# Minibinder variants against a NUDIX domain-containing protein from Amycolatopsis

Target sequence: MPDEWFVAADGRRRWGRYGAAGILAATRPPRRVLLVRRAGWVHGGRGQWSIPGGALLAGETAIEAAAREFAEEMGSLPAWHPLDRYVDDVVPGEWSYTTILAECADQPDYSATLSDEHDEHVWAPVDEARRMDLFAPFARVLPRLLATLDVRSGR

Starting binder sequence: MKKELTEEQQAAQLRFIVNELERFLKRGGNSLAALRKTIAMIRRKVGRYFDPDYTAEEDDQWP

In silico complex, binder last:
Amino acid sequence: MPDEWFVAADGRRRWGRYGAAGILAATRPPRRVLLVRRAGWVHGGRGQWSIPGGALLAGETAIEAAAREFAEEMGSLPAWHPLDRYVDDVVPGEWSYTTILAECADQPDYSATLSDEHDEHVWAPVDEARRMDLFAPFARVLPRLLATLDVRSGR
Amino acid sequence: MKKELTEEQQAAQLRFIVNELERFLKRGGNSLAALRKTIAMIRRKVGRYFDPDYTAEEDDQWP
Repeated sequence: MPDEWFVAADGRRRWGRYGAAGILAATRPPRRVLLVRRAGWVHGGRGQWSIPGGALLAGETAIEAAAREFAEEMGSLPAWHPLDRYVDDVVPGEWSYTTILAECADQPDYSATLSDEHDEHVWAPVDEARRMDLFAPFARVLPRLLATLDVRSGR
Repeated sequence: MKKELTEEQQAAQLRFIVNELERFLKRGGNSLAALRKTIAMIRRKVGRYFDPDYTAEEDDQWP
């Protein structure tokens, strides 16, 4: 089954019938989060910061898709473990974006392996991440994601 | 509207397209269905340059 555009109930077309997923990778406290800047030639959110991710294939779980997309876009999957997840139920019952919150032991440098879909990456302190030029859907969910990371810091 | 790409951005876009076709070939891709899927993924990524149905509303959707 090909991944294709479909028209959701909100009248907007969406890529990937099974939803999409990505990873917000964070260091141990004090938290830094991995952000990538979308290239100037991509579909949407050009030049804005977001996380690596993409559409689910048939039969994939969200974490499988997020890990696969991360490896493709960054070049490798770091040593990490999941802390939690957040589901942005964009079209209820029909299309969602799942963000996997992951803790990493280190901060790999992806400069040599970053896919051309992105033109920069950064491990940003969470306070700085809030102030960056964020891709709109990511900006909308980021406060919830950071609150979850804060809870998982042992509070 | 649409902003023109710099030469550097055009090169990056072309590298992406070539790399996706190479990945298709590496996976032993030789079926028409697999090729159609690869082209659809490429068109989705380059969006507004090759997609007649592209709208500005899509700029703020999850990719």

All structures and outcomes below were computed rather than measured, so every effect on binding is a prediction.

## Trial 1: R44K+Y49K+W62T

The combination R44K+Y49K+W62T underperformed the starting design, the first incumbent, in silico. In the binder's C-terminal loop, Trp62 had hydrogen-bonded to target Asp88 and packed against Trp95, Tyr97, Pro137, Phe138 and Val141. The much smaller threonine reached only Trp95 and Tyr97. In binder helix 2, Lys44 traded target Trp5 for Glu4, Lys49 added a salt bridge to target Glu117, and the pose shifted. Poorer filling of the hydrophobic site was a plausible cause, although the swaps were not separated.

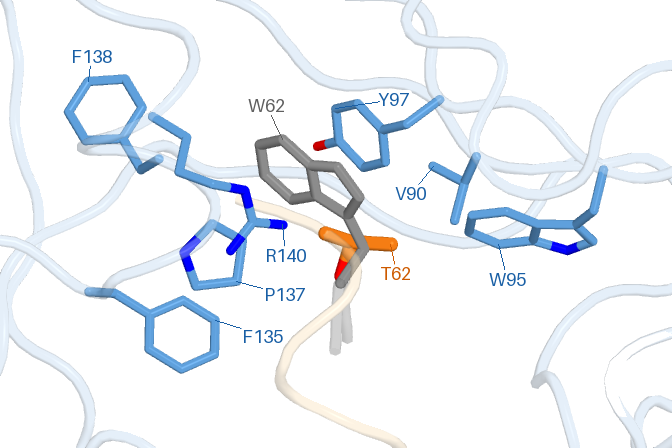
Close-up of W62T near target Trp95, Tyr97, Pro137 and Phe138, with the old side chain gray, the new one orange and target residues blue. In every panel, a dashed line is a polar contact in that particular model; some don't hold up in repeat predictions, and the text doesn't count them.

## Trial 2: F16Q

F16Q was predicted to bind more weakly than the incumbent. Phe16, in binder helix 1, had rested against target Trp41 and Glu117. The glutamine variant could not be placed reliably, so its contacts were unknown. A flexible, polar amide was probably a poor substitute for a ring beside the target's indole.

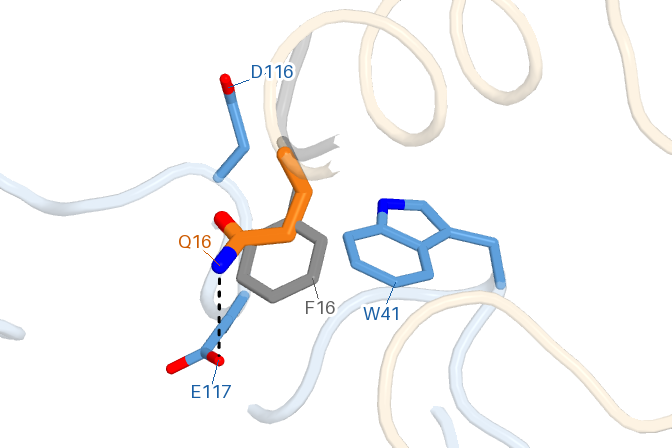
F16Q with target Trp41, Asp116 and Glu117.

## Trial 3: L5M+K37R

With L5M+K37R, predicted binding was about the same, and the incumbent stayed. Met5, in the binder's N-terminal loop, lay against target Trp41 as leucine had. In helix 2, Lys37 had packed against target Asp3, whereas arginine only grazed Pro2 and Asp3. Both swaps conserved side-chain character, which may explain the tolerance.

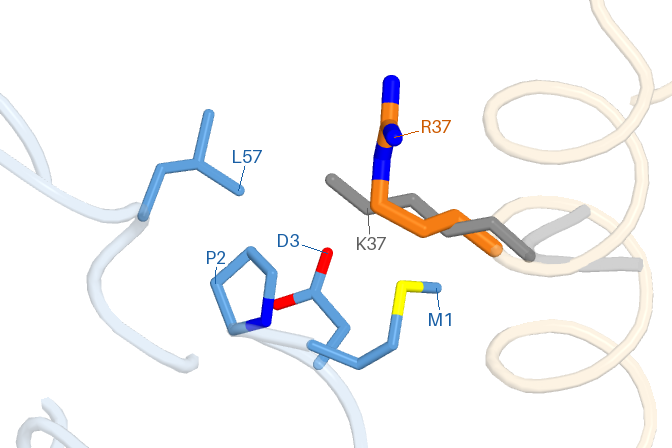
K37R beside target Met1, Pro2, Asp3 and Leu57.

## Trial 4: R44T

The predicted effect of R44T was negative. Binder Arg44 had extended from helix 2 to lie against target Trp5 and Trp15, and the model found no dependable arrangement for the variant. Arginine's long chain and flat, charged tip suit aromatic faces, and a short, branched threonine presumably could not reach them.

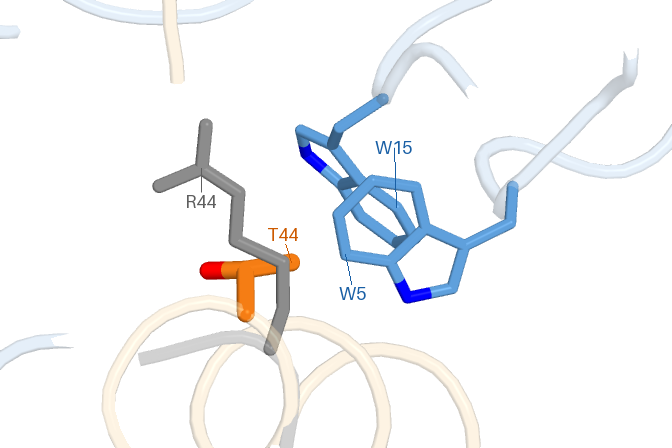
R44T with target Trp5 and Trp15.

## Trial 5: W62K

W62K was far less likely to bind than the incumbent, by the model. The swap removed the binder indole that had bonded to target Asp88 and nestled among Trp95, Tyr97, Pro137, Phe138 and Val141, and no trustworthy pose emerged. Lysine has length but no broad ring, and its charge is costly to bury. This isolated swap supported a role for Trp62 as an anchor.

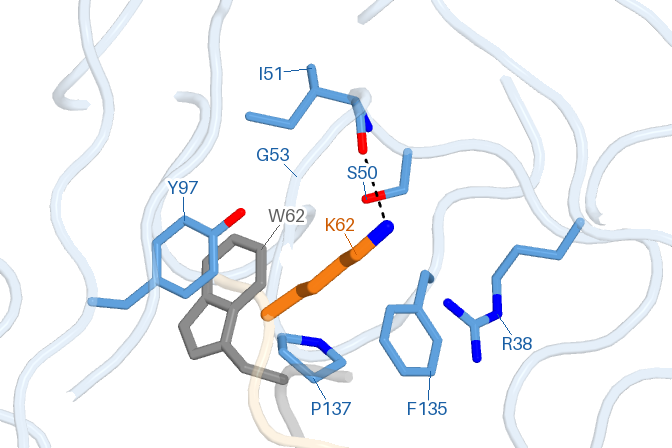
W62K near target Arg38, Tyr97, Phe135 and Pro137.

## Trial 6: R48H

R48H performed about as well as the incumbent in silico and was not retained. Arg48, in binder helix 2, had packed against target Arg46 despite their like charges. Histidine only brushed target His43 and Arg46, and binder Tyr49 lost its contact with target Trp41. Relief of repulsion may have offset the lost packing.

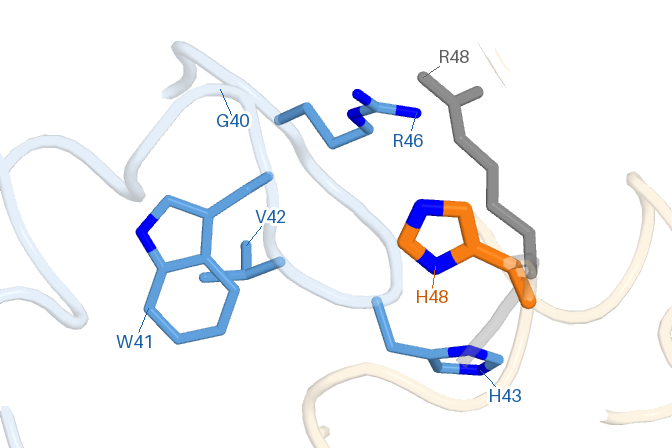
R48H near target Trp41, His43 and Arg46.

## Trial 7: A12I+Q13D

The pair A12I+Q13D was predicted to bind far more weakly than the incumbent. In binder helix 1, Ala12 had sat against target Asp116 and Gln13 against Trp41. The variant's placement was too uncertain to assign contacts. Isoleucine could have crowded the space that alanine fitted, or aspartate could have been repelled by the target's acidic Asp116–Glu117 loop.

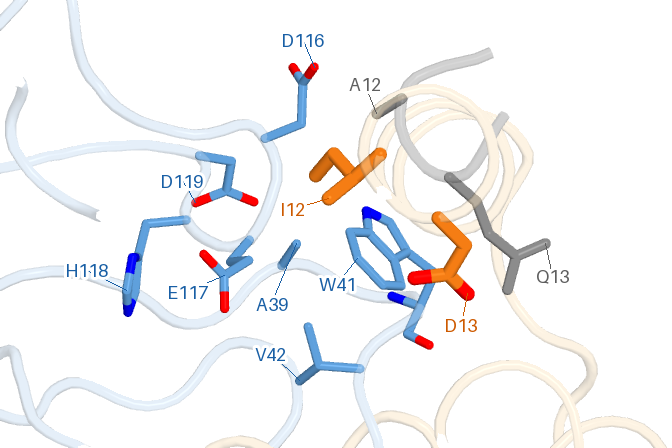
A12I+Q13D laid onto the earlier design's pose, near target Trp41, Asp116 and Glu117.

## Trial 8: M41H+Y49H+Y54L

M41H+Y49H+Y54L outperformed the starting design in silico and became the incumbent. In binder helix 2, Met41 had touched target Trp15, whereas His41 hydrogen-bonded to Glu72. His49 kept tyrosine's contact with target Trp41, added Val42, and hydrogen-bonded to Glu117 and the His43 backbone. In the binder's loop, Leu54 kept the contact with target His43 and added Trp5.

The pose also shifted. Binder Leu5 and Gln13 left target Trp41, while Asn19 and Glu20 bonded to target Asp116 and Ser115, respectively. Histidine offers both a compact ring and a hydrogen-bond donor, which may suit this mixed aromatic and acidic surface, but no swap could be credited individually.

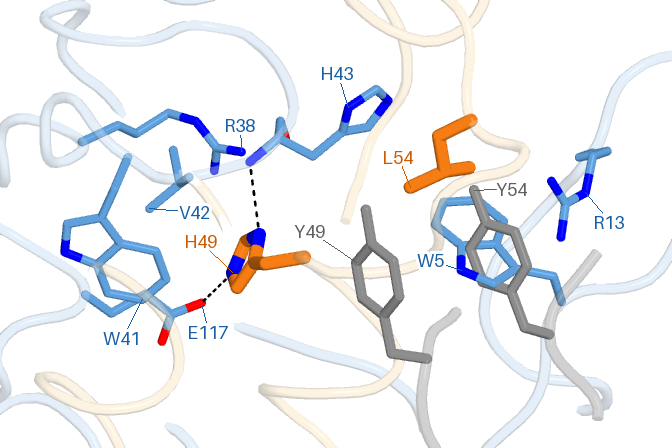
Y49H and Y54L near target Trp5, Trp41, His43 and Glu117, with the old binder laid onto the new pose.

## Trial 9: R23E

R23E underperformed the new incumbent in silico. From binder helix 1, Arg23 had hydrogen-bonded to the backbone of target Glu72 and Thr113 and packed against Leu114 and Ser115. Glutamate made no lasting contact. It cannot donate hydrogen bonds to backbone carbonyls as arginine does, and it brought negative charge toward an acidic region, both likely reasons for the decline.

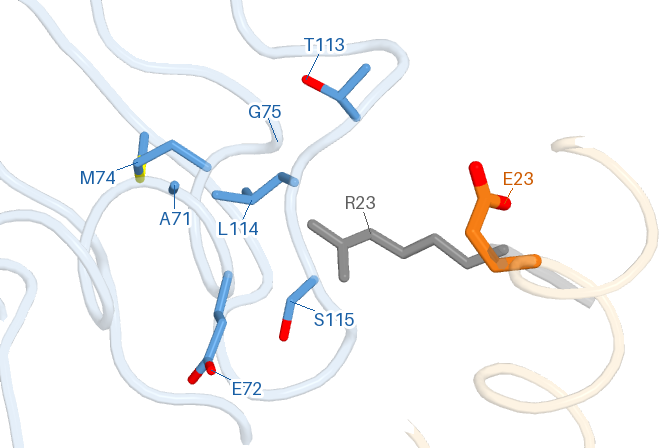
R23E near target Glu72, Thr113, Leu114 and Ser115.

## Trial 10: L54V

The predicted effect of L54V was roughly neutral, so leucine stayed. Valine at this binder loop position touched target Trp5 and His43, just as leucine had. Although binder Asp51 lost its salt bridge to target Arg13, either aliphatic side chain appeared sufficient to cover the two rings.

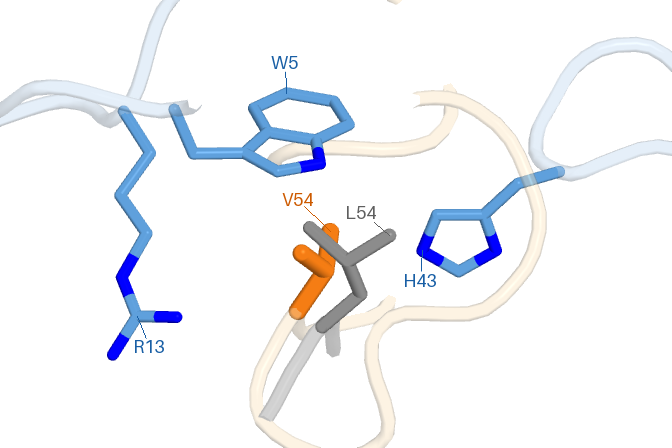
L54V with target Trp5, Arg13 and His43.

## Trial 11: K45R

K45R was predicted to bind far more weakly than the incumbent. Lys45, in binder helix 2, had formed salt bridges with target Glu69, Glu73 and Glu117. Of these, arginine kept only Glu117, and it lay against target Trp41 and near the like-charged Arg38. The pose shifted, and binder Asn19 and Glu20 lost their bonds to target Asp116 and Ser115. Since charge was conserved, the bulkier guanidinium group probably fitted poorly where lysine's compact tip had sat.

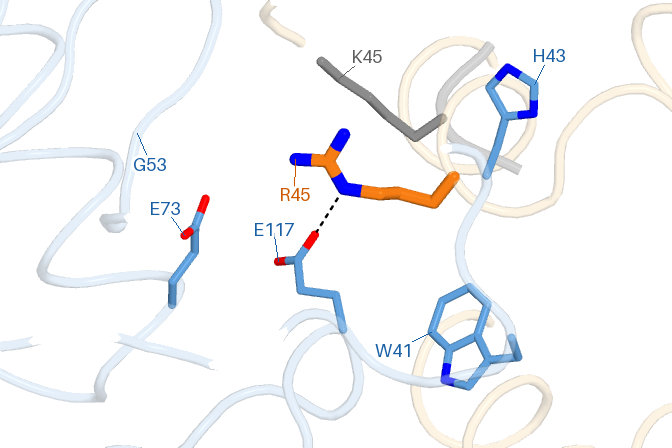
K45R near target Trp41, Glu73 and Glu117, with the old binder laid onto the new pose.

## Trial 12: K45A+D51G

By the model, K45A+D51G was about as likely to bind as the incumbent, which was kept. Binder Ala45 gave up the salt bridges to the target glutamates and scarcely reached Glu117. In the binder's loop, Asp51 had packed against target Trp5 and paired with Arg13, whereas glycine only skimmed Trp5 and His43. Binder His41 switched its hydrogen bond from target Glu72 to Glu117, and Pro52 gained contact with target Trp5, perhaps compensating. The lysine was thus dispensable in this combination, suggesting that arginine had failed more through misfit than through lost salt bridges.

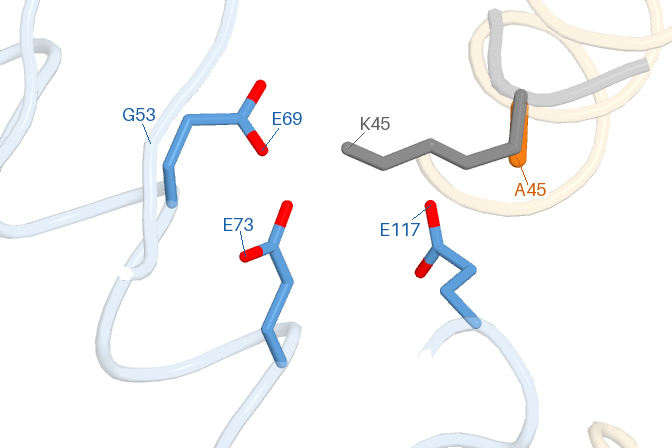
K45A with target Gly53, Glu69, Glu73 and Glu117.

## Trial 13: N19A

N19A was predicted to bind more tightly and became the incumbent. Asn19, in binder helix 1, had both packed against and hydrogen-bonded to target Asp116, and alanine kept only the packing. Elsewhere, binder Glu58 gained contacts with target Trp5 and Arg13, and Pro63 with Trp15. The local contacts did not explain the gain. Alanine's preference for helices, or its smaller size, may have outweighed the lost hydrogen bond.

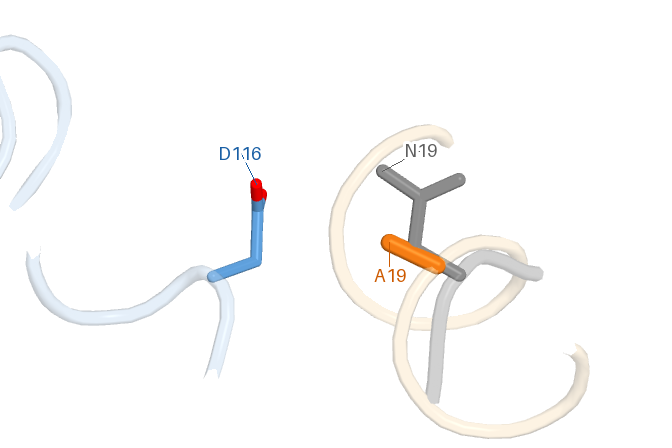
N19A beside target Asp116.

## Trial 14: K45E+R48M+D60F

For K45E+R48M+D60F, the predicted effect was strongly negative. Binder Glu45 put a negative charge among target Glu69, Glu73 and Glu117, replacing attraction with repulsion. In the incumbent's pose, binder Arg48 had lain against target Trp5 and Trp15 and bonded to the His43 backbone. Methionine retained the Trp15 packing but lost that bond. In the binder's loop, Phe60 surrendered aspartate's salt bridge to target Arg12 for a glancing contact with Phe135. Charge reversal was the most obvious liability, though it was not tested alone.

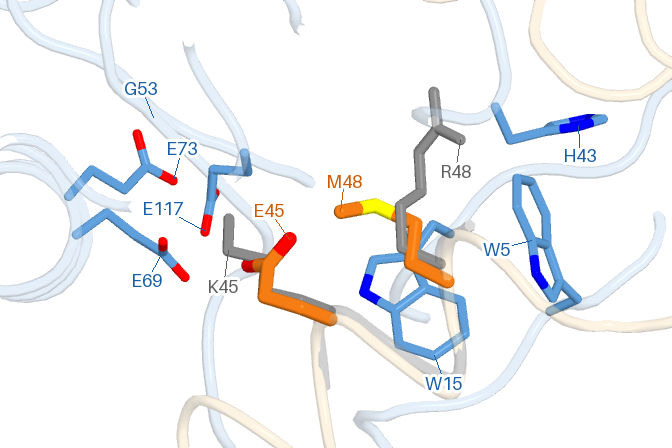
K45E and R48M near target Trp5, Trp15, Glu69, Glu73 and Glu117.

## Trial 15: F16A+E58D+P63R

F16A+E58D+P63R underperformed the incumbent by a wide margin in silico. Binder Ala16 still touched target Trp41 but lost phenylalanine's contact with Asp116. In the binder's loop, the shorter Asp58 lost glutamate's packing against target Trp5 and salt bridge to Arg13. Binder Pro63 had sat against target Trp15 and Gly54 and made a backbone hydrogen bond to Arg38, whereas arginine lay at Trp5 and His43. Each swap disturbed existing packing, so any of them could have contributed.

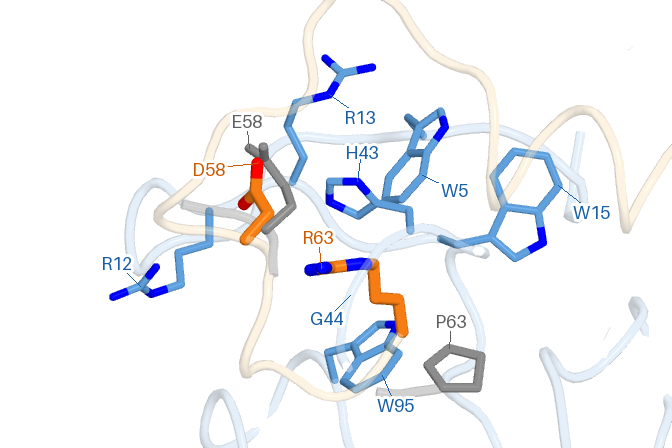
P63R and E58D near target Trp5, Arg13, Trp15 and His43.

## Trial 16: F50Y+E57P+D60S

The model rated F50Y+E57P+D60S far less likely to bind than the incumbent. Phe50, in binder helix 2, had packed against target Trp41, and loop residue Glu57 had made a backbone hydrogen bond to target Arg12. Neither replacement held a stable contact. Binder Ser60 exchanged the salt bridge with target Arg12 for a backbone hydrogen bond to Arg140. Helix 1 also lost contacts with target Leu114 and Asp116. Tyrosine's added hydroxyl, proline's constrained backbone and the loss of negative charge near Arg12 were all possible causes.

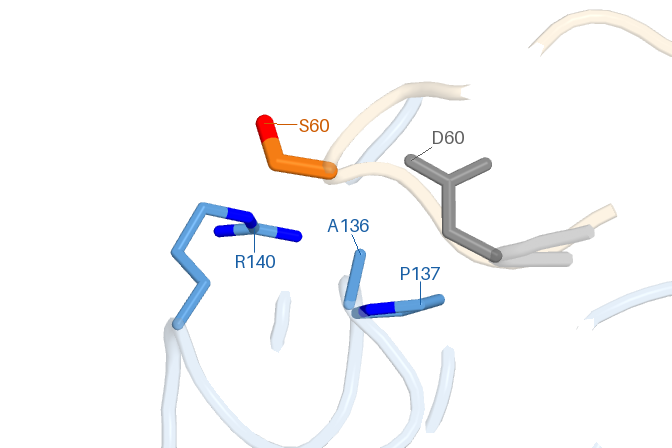
D60S near target Ala136, Pro137 and Arg140, with the old binder laid onto the new pose.

## Trial 17: R15E+R44L+W62V

R15E+R44L+W62V was predicted to bind much more weakly than the incumbent. Position 15, in binder helix 1, had no persistent target contact before or after. Binder Leu44 kept arginine's contact with target Leu57 but lost its salt bridge to Glu72. Binder Val62 reached only target Tyr97, giving up the bond to Asp88 and the packing against Trp95, Pro137 and Phe138. The result agreed with earlier losses at positions 44 and 62 and suggested, with the swaps unseparated, that a small hydrophobic residue could not replace the tryptophan.

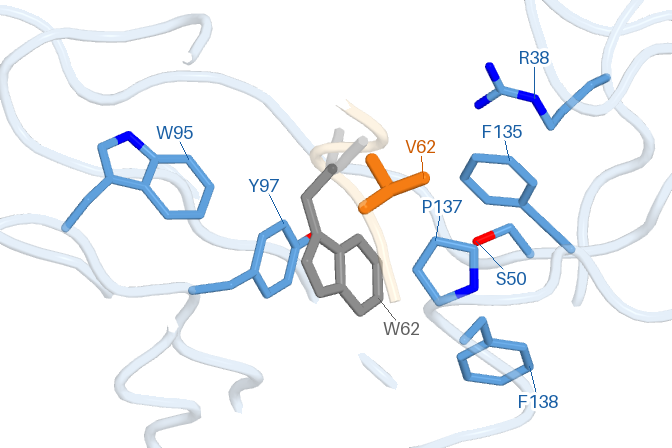
W62V near target Trp95, Tyr97, Pro137 and Phe138.

## Trial 18: E20Q

E20Q underperformed the incumbent in silico. Glu20, in binder helix 1, had hydrogen-bonded to target Ser115 and the Asp116 backbone. Glutamine still bonded to both residues, but binder Arg23 lost contact with target Leu114, and His49 lost its bond to target Glu117. The local contacts offered little explanation, although a charged carboxylate may accept hydrogen bonds from this loop better than a neutral amide.

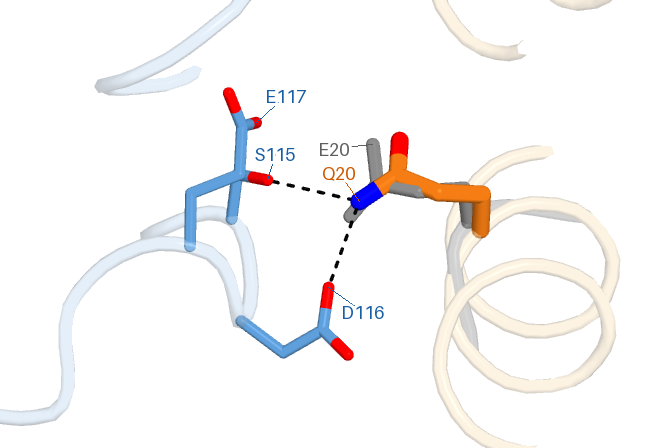
E20Q with target Ser115, Asp116 and Glu117.

## Trial 19: R27L+P63V

The predicted effect of R27L+P63V was positive, and both swaps were retained. In binder helix 1, Arg27 had touched target Gly75 and bonded to its backbone, whereas leucine packed against Thr113. At the binder's C-terminus, valine kept proline's contacts with target Trp15 and Gly54 and added Tyr97, while losing the backbone bond to Arg38. Both swaps traded a hydrogen bond for nonpolar packing, which plausibly helped, but their contributions were not resolved.

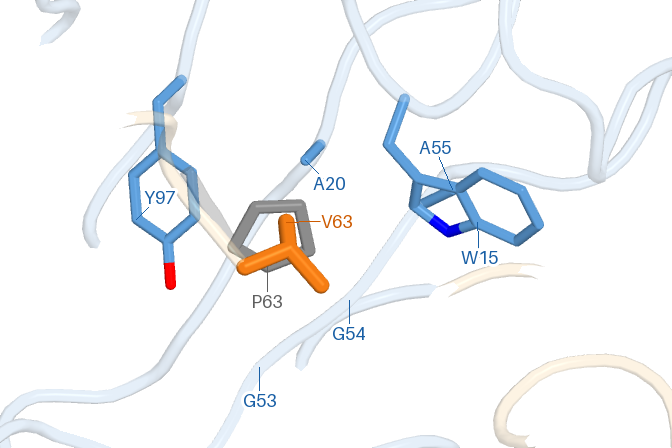
P63V near target Trp15, Gly54 and Tyr97.

## Final design and target preferences

The last incumbent was the best design overall. It carried N19A+R27L+M41H+Y49H+Y54L+P63V, had a confidently modeled interface, and far outperformed the starting design in silico.

Final binder sequence: MKKELTEEQQAAQLRFIVAELERFLKLGGNSLAALRKTIAHIRRKVGRHFDPDLTAEEDDQWV

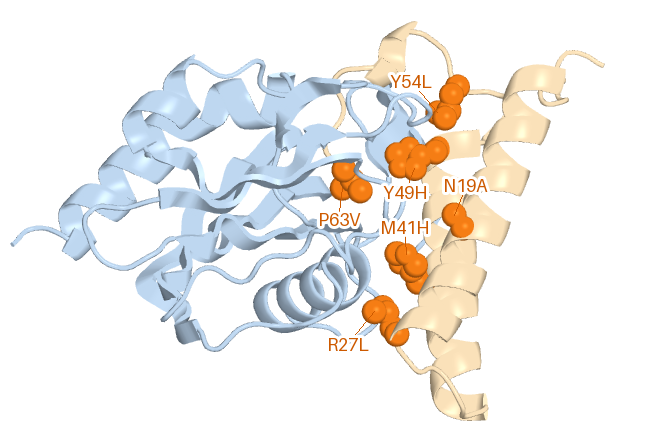
The whole final complex, with the target pale blue, the binder pale orange and side chains that differ from the start as orange spheres.

In the binder's C-terminal loop, the predictions favored tryptophan at 62, filling the target site lined by Trp95, Tyr97, Pro137, Phe138 and Val141 and bonding to Asp88. Beside it, the best design had a compact nonpolar residue at 63, against target Trp15 and Tyr97. Leucine or valine served at 54, against target Trp5 and His43.

Along helix 1, the predictions favored phenylalanine at 16 against target Trp41, alanine at 19 beside Asp116, glutamate at 20 for Ser115, and arginine at 23 for the Glu72 and Thr113 backbone. Along helix 2, they favored arginine at 44, finally paired with target Asp3 and Glu72, and lysine at 45 among the target glutamates, although alanine was tolerated there alongside D51G. His41, His49 and Leu27 were supported only as parts of combinations.

The predictions argued against replacing binder Trp62, Phe16 or Arg44, against arginine at 45, and against negative charge at 23 and probably 45. They did not reward hydrogen bonds or conserved charge for their own sake: side chains appeared to need the right size and shape for their part of the target.